Redesigning a nanobody against a Neptuniibacter hemerythrin protein

A lysine on the helical face of the target, the hemerythrin HHE cation binding region protein from Neptuniibacter, is held by two aspartates and a threonine of the starting nanobody. Around it lie basic residues, acidic residues and a few hydrophobic ones.

Target sequence: MKRVEALIPLSKDHHKALVTAKRIADLQAQAEQEIGEYWDAKREVIRDELLPHFSSEEHALGPLLTQDGDQYHQRLLDEHQMLLGLLAEKGSNNAFKFSELLKQHVRFEERELFPWLEANYSAEILERAMPEDYKA

Starting nanobody: QVQLQESGGGLVQAGGSLRLSCAASGSIRRVYDMDWDRQAPGKQRELVATISRNGRAGYADSVKGRFTISRDNAKNTVYLQMNSLKPEDTAVYYCNAEAVGDSGIIEEYWGQGTQVTVSS

Backbone model:
Amino acid sequence: MKRVEALIPLSKDHHKALVTAKRIADLQAQAEQEIGEYWDAKREVIRDELLPHFSSEEHALGPLLTQDGDQYHQRLLDEHQMLLGLLAEKGSNNAFKFSELLKQHVRFEERELFPWLEANYSAEILERAMPEDYKA
Amino acid sequence: QVQLQESGGGLVQAGGSLRLSCAASGSIRRVYDMDWDRQAPGKQRELVATISRNGRAGYADSVKGRFTISRDNAKNTVYLQMNSLKPEDTAVYYCNAEAVGDSGIIEEYWGQGTQVTVSS
Repeated sequence: MKRVEALIPLSKDHHKALVTAKRIADLQAQAEQEIGEYWDAKREVIRDELLPHFSSEEHALGPLLTQDGDQYHQRLLDEHQMLLGLLAEKGSNNAFKFSELLKQHVRFEERELFPWLEANYSAEILERAMPEDYKA
Repeated sequence: QVQLQESGGGLVQAGGSLRLSCAASGSIRRVYDMDWDRQAPGKQRELVATISRNGRAGYADSVKGRFTISRDNAKNTVYLQMNSLKPEDTAVYYCNAEAVGDSGIIEEYWGQGTQVTVSS
């Protein structure tokens, strides 16, 4: 299955996010101090990468998530806020919660949200909705 | 196949400086985050610094203000400038990169490490 062109840049961001989630999950065998140092160094870098991504989804795609899409819109907003909340806090426990939620969130967008958008809107409408900095 | 090669380690007195380099080579399509980790004798490996493809850097609290990570995307190379070195900075320093090689997927690659020894 081929992703609609307008959504490909978001899917590339998601691919990187899944790698991030896996790296954090792989720390489970490490001492809590190492996990904490990883999280303390990485969390603000991760936040700075995700904020433009979340903003684009909320402002560009959110208005398209009406009627049947309302529940997707609510889940998008809720999970973005939960992820940002976890990134705001130090601690190894927050790192693992973030990893699991990020993985689940990317899967929600790739397996439910994006297919719904692709089924309900033309590629032209999706292209027009996306911000200029996300257009190839 | 992607390979990482560290250089720049050595023996230095406390208060001194060293600059580490790590170059990625081989069949590379794209390099994402590049990190420096370290492992002191008898301790677990820990992240020291990270830098994203767009140059955003993060640091462990123990090195903030003393170490600076940077990268040259054209050379697929990451650097660690280590100033005001302390004996507790003594460790093997490892380079790590997230990169896409021949497989077409993002994978994690590690260097073999370079020894940094800080004498008191």

That lysine is target Lys42. Numbering runs sequentially along each chain, not by an antibody scheme. Every structure here is computed, and every effect on binding reflects a model's judgment of the interface, not a measurement. Each design makes one replacement in the parent, the best nanobody so far.

D33R changes a CDR1 aspartate that forms salt bridges with target Lys16 and Lys42 while lying near Glu49. The modelled interface deteriorates sharply, and no reliable pose emerges. Reversing the charge probably turns two attractions into repulsions.

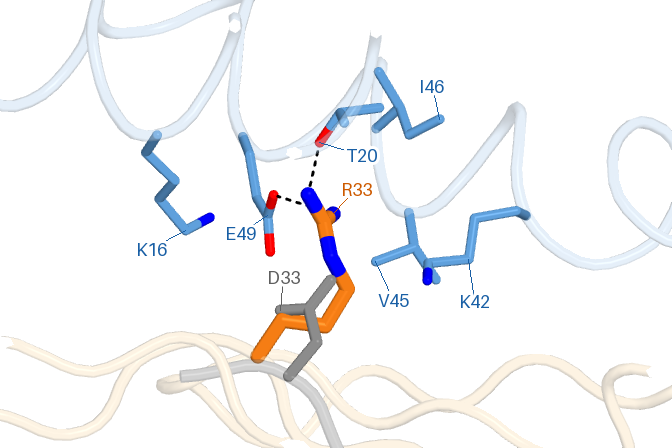
D33R near target Lys16, Lys42 and Glu49, with the old side chain gray, the new one orange and target residues blue. The close-ups each come from a single predicted structure, whose polar contacts are dashed; only those that persist from model to model count as bonds in the text.

In CDR3, E98W replaces a glutamate that pairs with target Lys16 and Arg23 and rests against Val19. This design is expected to be a much weaker binder. The model cannot place it confidently; tryptophan gives up both salt bridges and may be too bulky here.

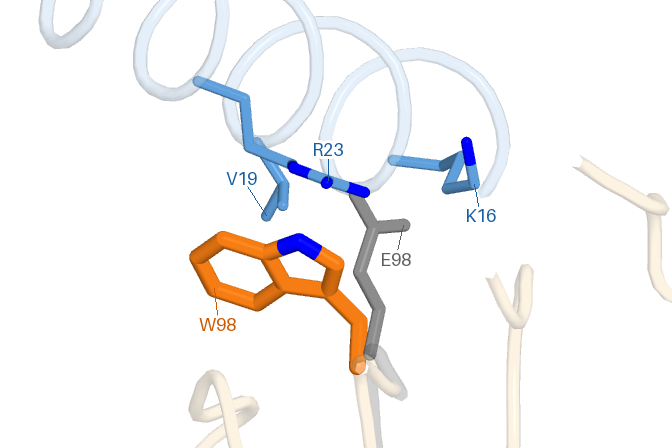
E98W laid onto the parent's pose, with target Lys16, Val19 and Arg23.

G58F puts a ring on a CDR2 glycine that only grazes target Ala41 and Val45. Again the modelled interface deteriorates greatly, leaving the pose uncertain. A glycine lying against a helix may have no room for a large side chain.

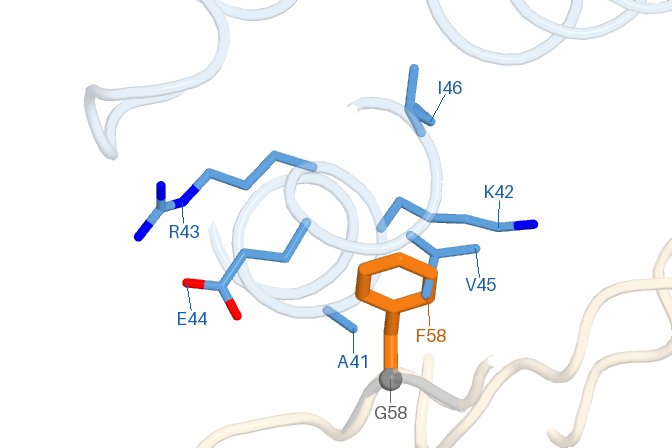
G58F laid onto the parent's pose, with target Ala41, Lys42 and Val45.

S52T adds a methyl group to a CDR2 serine in slight contact with target Val45 and Glu49. The prediction is a far weaker binder, with no dependable pose. Branching could crowd the loop, but such faint contacts do not explain so large a loss.

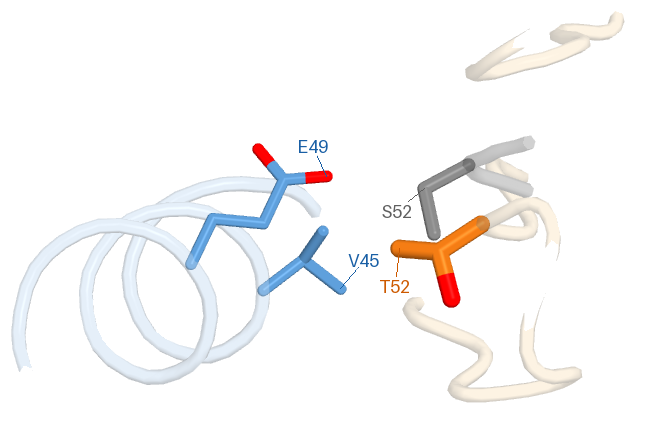
S52T beside target Val45 and Glu49.

D33N swaps the aspartate bridging target Lys16 and Lys42 for its neutral amide. The modelled interface deteriorates, though less than with arginine, and the pose is again unsettled. Since asparagine keeps the shape, the two replacements together suggest that the negative charge matters.

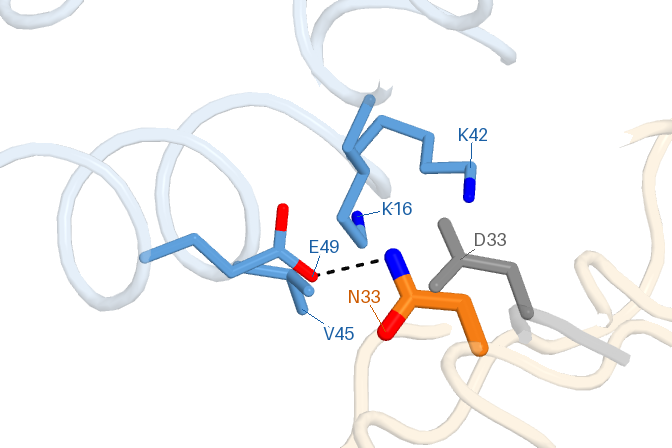
D33N among target Lys16, Lys42, Val45 and Glu49.

R56K alters a CDR2 arginine focused on target Asp48 through a salt bridge, a backbone hydrogen bond and packing. The modelled interface improves. Lys56 gives up those polar bonds and lies along target Glu44, Val45 and Asp48, perhaps because a slimmer cation fits this acidic stretch more easily. This design becomes the parent.

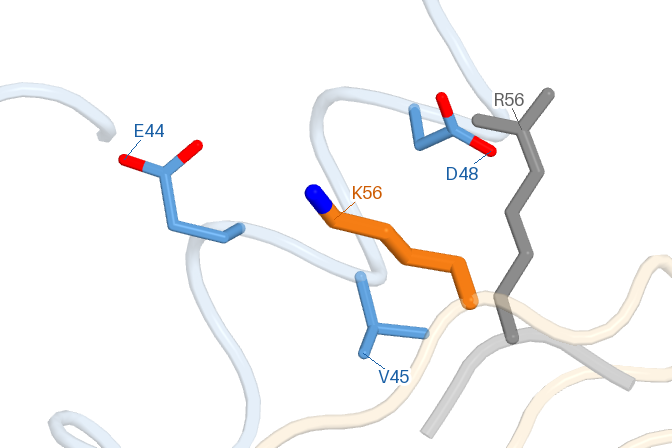
R56K alongside target Glu44, Val45 and Asp48.

Nearby, N54R replaces an asparagine with no consistent target contact. The result is expected to be a much stronger binder. Arg54 forms a salt bridge with target Asp48, so its length and charge probably recover the pairing that position 56 gave up. The replacement is carried forward.

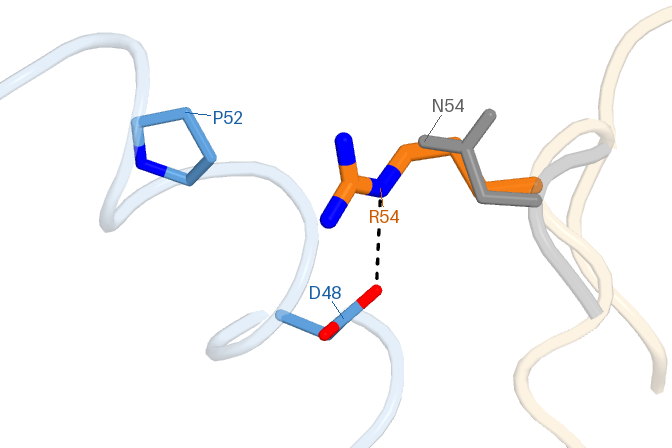
N54R near target Asp48 and Pro52.

Y32N removes a CDR1 ring that packs against target Lys16. The modelled interface deteriorates markedly. Asn32 still touches Lys16, and nanobody Lys64 now lies near the like-charged target Lys90. A small amide likely covers the lysine's long hydrocarbon stem less well than a ring does.

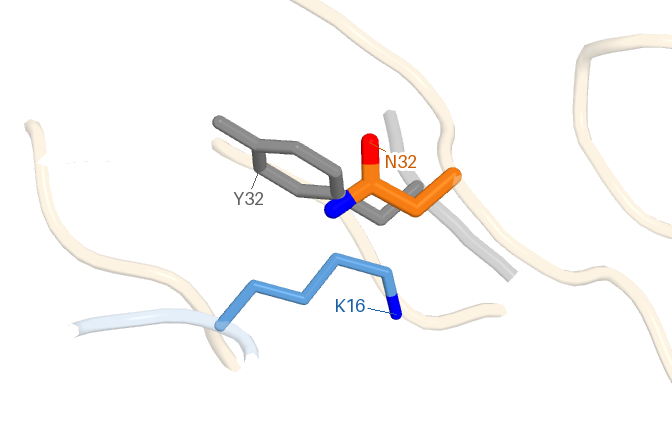
Y32N against target Lys16.

E98P replaces the glutamate that, in this parent, bridges target Lys16 and Arg23 and packs on the latter. A stronger binder is predicted. Pro98 nestles against Lys16 and Val19, while nanobody Asp37 gains a salt bridge to target Arg23 and Ser52 a hydrogen bond to Asp48. A few framework contacts fall away, as does an unfavorable approach of nanobody Asp61 to target Asp40. Charge thus appears dispensable here, and compact proline may fit where tryptophan does not. This is the new parent.

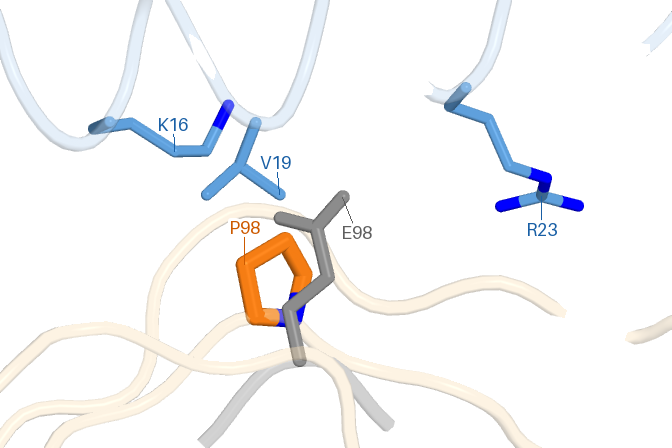
E98P with target Lys16, Val19 and Arg23.

A57T enlarges a CDR2 alanine that brushes target Val45. The modelled interface is essentially unchanged. Threonine makes the same marginal contact and seems to add nothing, so alanine stays.

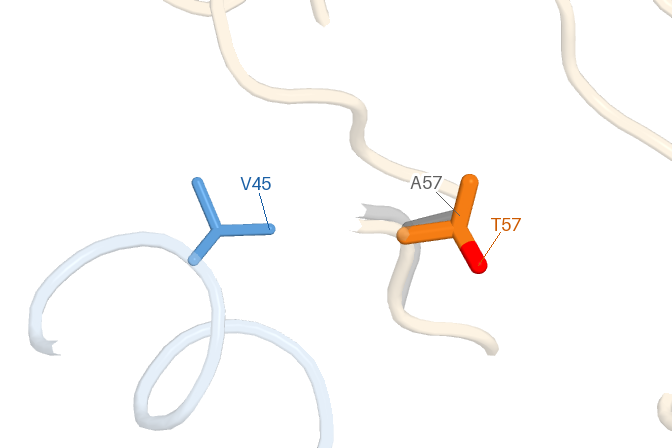
A57T beside target Val45.

Y32R exchanges the tyrosine on target Lys16 for a long cation. This design is expected to be a far weaker binder. Arg32 still packs on Lys16 and gains a salt bridge with target Asp13, but nanobody Asn96 loses its hydrogen bond to Arg23. The new bridge apparently cannot make up for losing the ring and placing a positive charge beside a lysine.

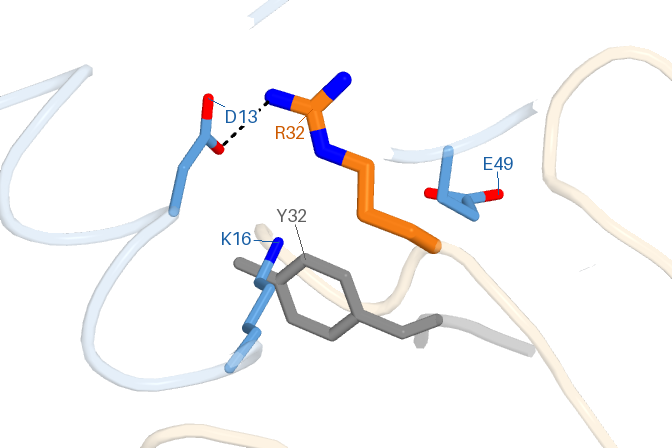
Y32R with target Asp13, Lys16 and Glu49.

V100E puts an acid in place of a CDR3 valine that has no lasting contact with the target. The modelled interface improves. Glu100 packs against target Lys12 and forms a salt bridge with it, which probably outweighs the new proximity of nanobody Arg29 to that lysine. Glu100 joins the parent.

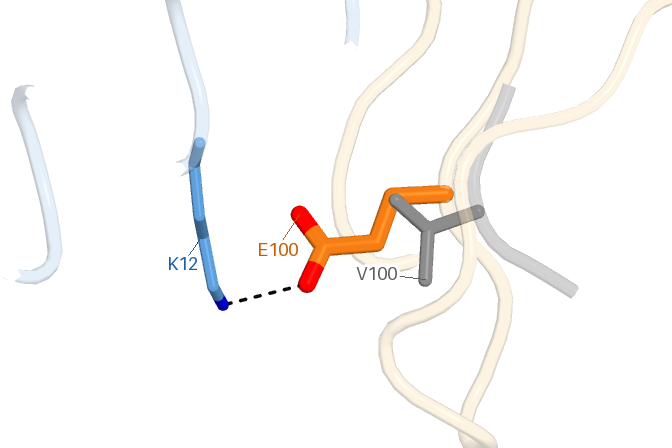
V100E next to target Lys12.

Y32W tries a larger ring in place of the tyrosine on target Lys16. Predicted binding stays about level. Trp32 packs on Lys12 and Lys16 and hydrogen-bonds to Asp13, and CDR2 gains contacts with Glu49, while Pro98 loses touch with Val19. Set beside asparagine and arginine, this suggests that an aromatic ring is what counts. The parent keeps tyrosine.

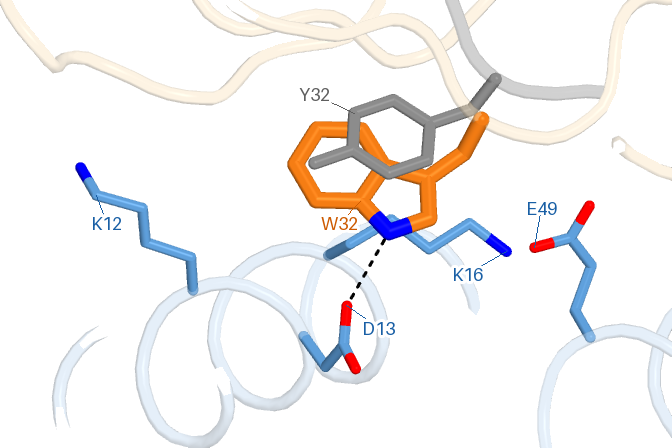
Y32W with target Lys12, Asp13, Lys16 and Glu49.

R29N neutralizes the CDR1 arginine lying near target Lys12. The modelled interface hardly changes. Asn29 has no regular target contact, and the repulsion it removes was presumably mild. Arg29 remains.

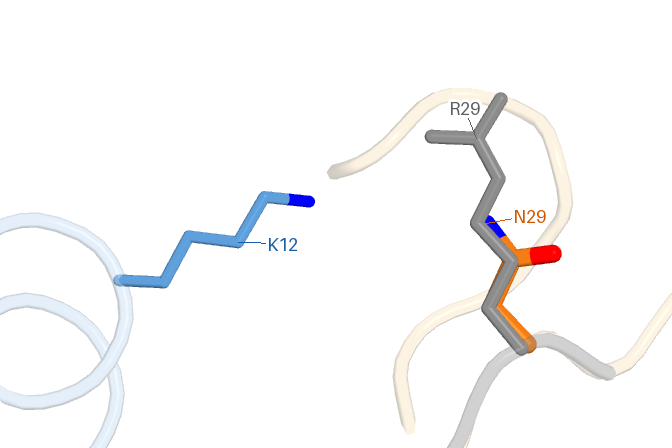
R29N near target Lys12.

A57T is tried on the current parent, where the alanine still only skims target Val45. Once more the design is expected to bind about as well as its parent. Thr57 stays at the fringe, nanobody Ser52 loses its packing on target Asp48, and the replacement is not kept.

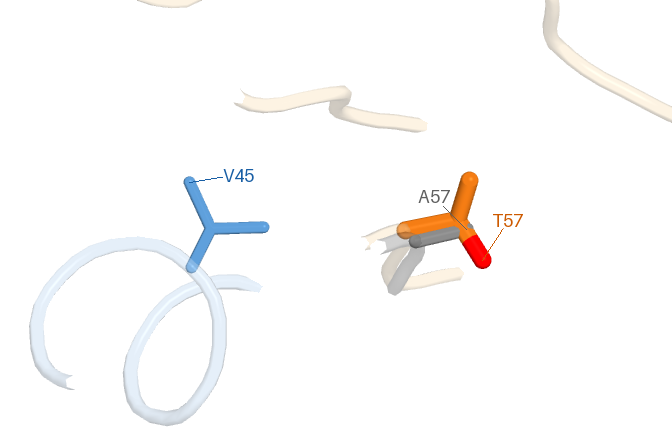
A57T in the later parent, beside target Val45.

Y59L replaces a CDR2 tyrosine in glancing contact with target Ala41. The modelled interface holds steady. Leucine touches Ala41 just as lightly, suggesting that this side chain contributes little, and the parent is retained.

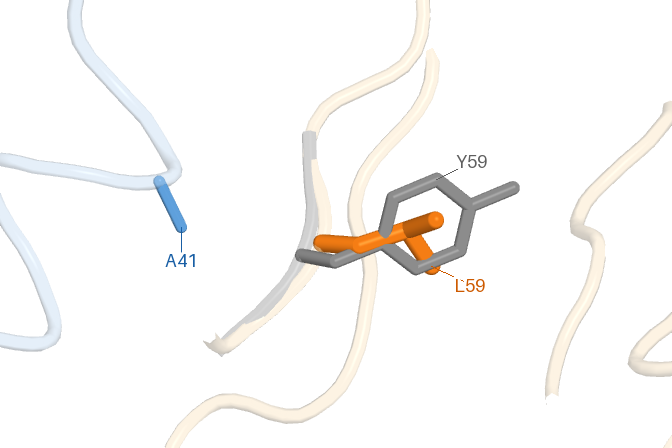
Y59L beside target Ala41.

The best design overall combines R56K, N54R, E98P and V100E. It has a confidently modelled interface and is expected to be a much stronger binder than the starting nanobody.

Final nanobody: QVQLQESGGGLVQAGGSLRLSCAASGSIRRVYDMDWDRQAPGKQRELVATISRRGKAGYADSVKGRFTISRDNAKNTVYLQMNSLKPEDTAVYYCNAPAEGDSGIIEEYWGQGTQVTVSS

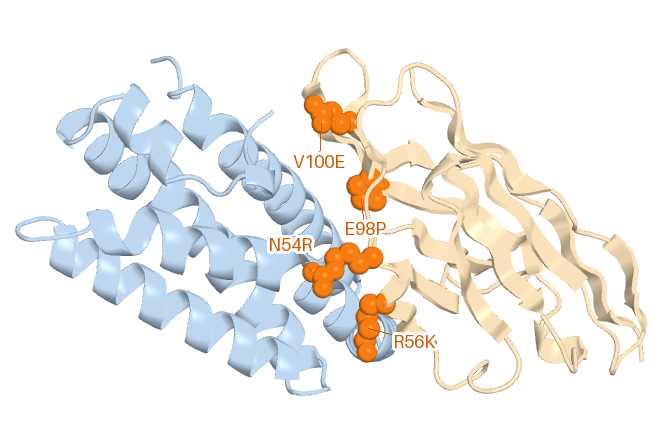
The final complex, with the target pale blue, the nanobody pale orange and the side chains that differ from the start as orange spheres.

The predictions favor a binder that answers each charged region of this target in turn. The basic side takes acids: nanobody Asp33 between target Lys16 and Lys42, and Glu100 at Lys12. In the final model, Asp35 also pairs with Lys42, and Asp37 and Glu108 with Arg23, though these are not varied. The acidic side takes long cations, with Arg54 on target Asp48 and Lys56 lying across Val45 and forming a salt bridge to Glu44. Against target Lys16, the models prefer an aromatic ring at position 32 and a compact proline at 98, which also meets Val19.

They disfavor removing or reversing the charge at 33, non-aromatic replacements at 32, large rings at 58 or 98, and even the small step from serine to threonine at 52. The replacements tried at 29, 57 and 59 make little predicted difference. Reaching an unpaired target charge from a position with no contact is favored, provided the core ring and acid stay in place.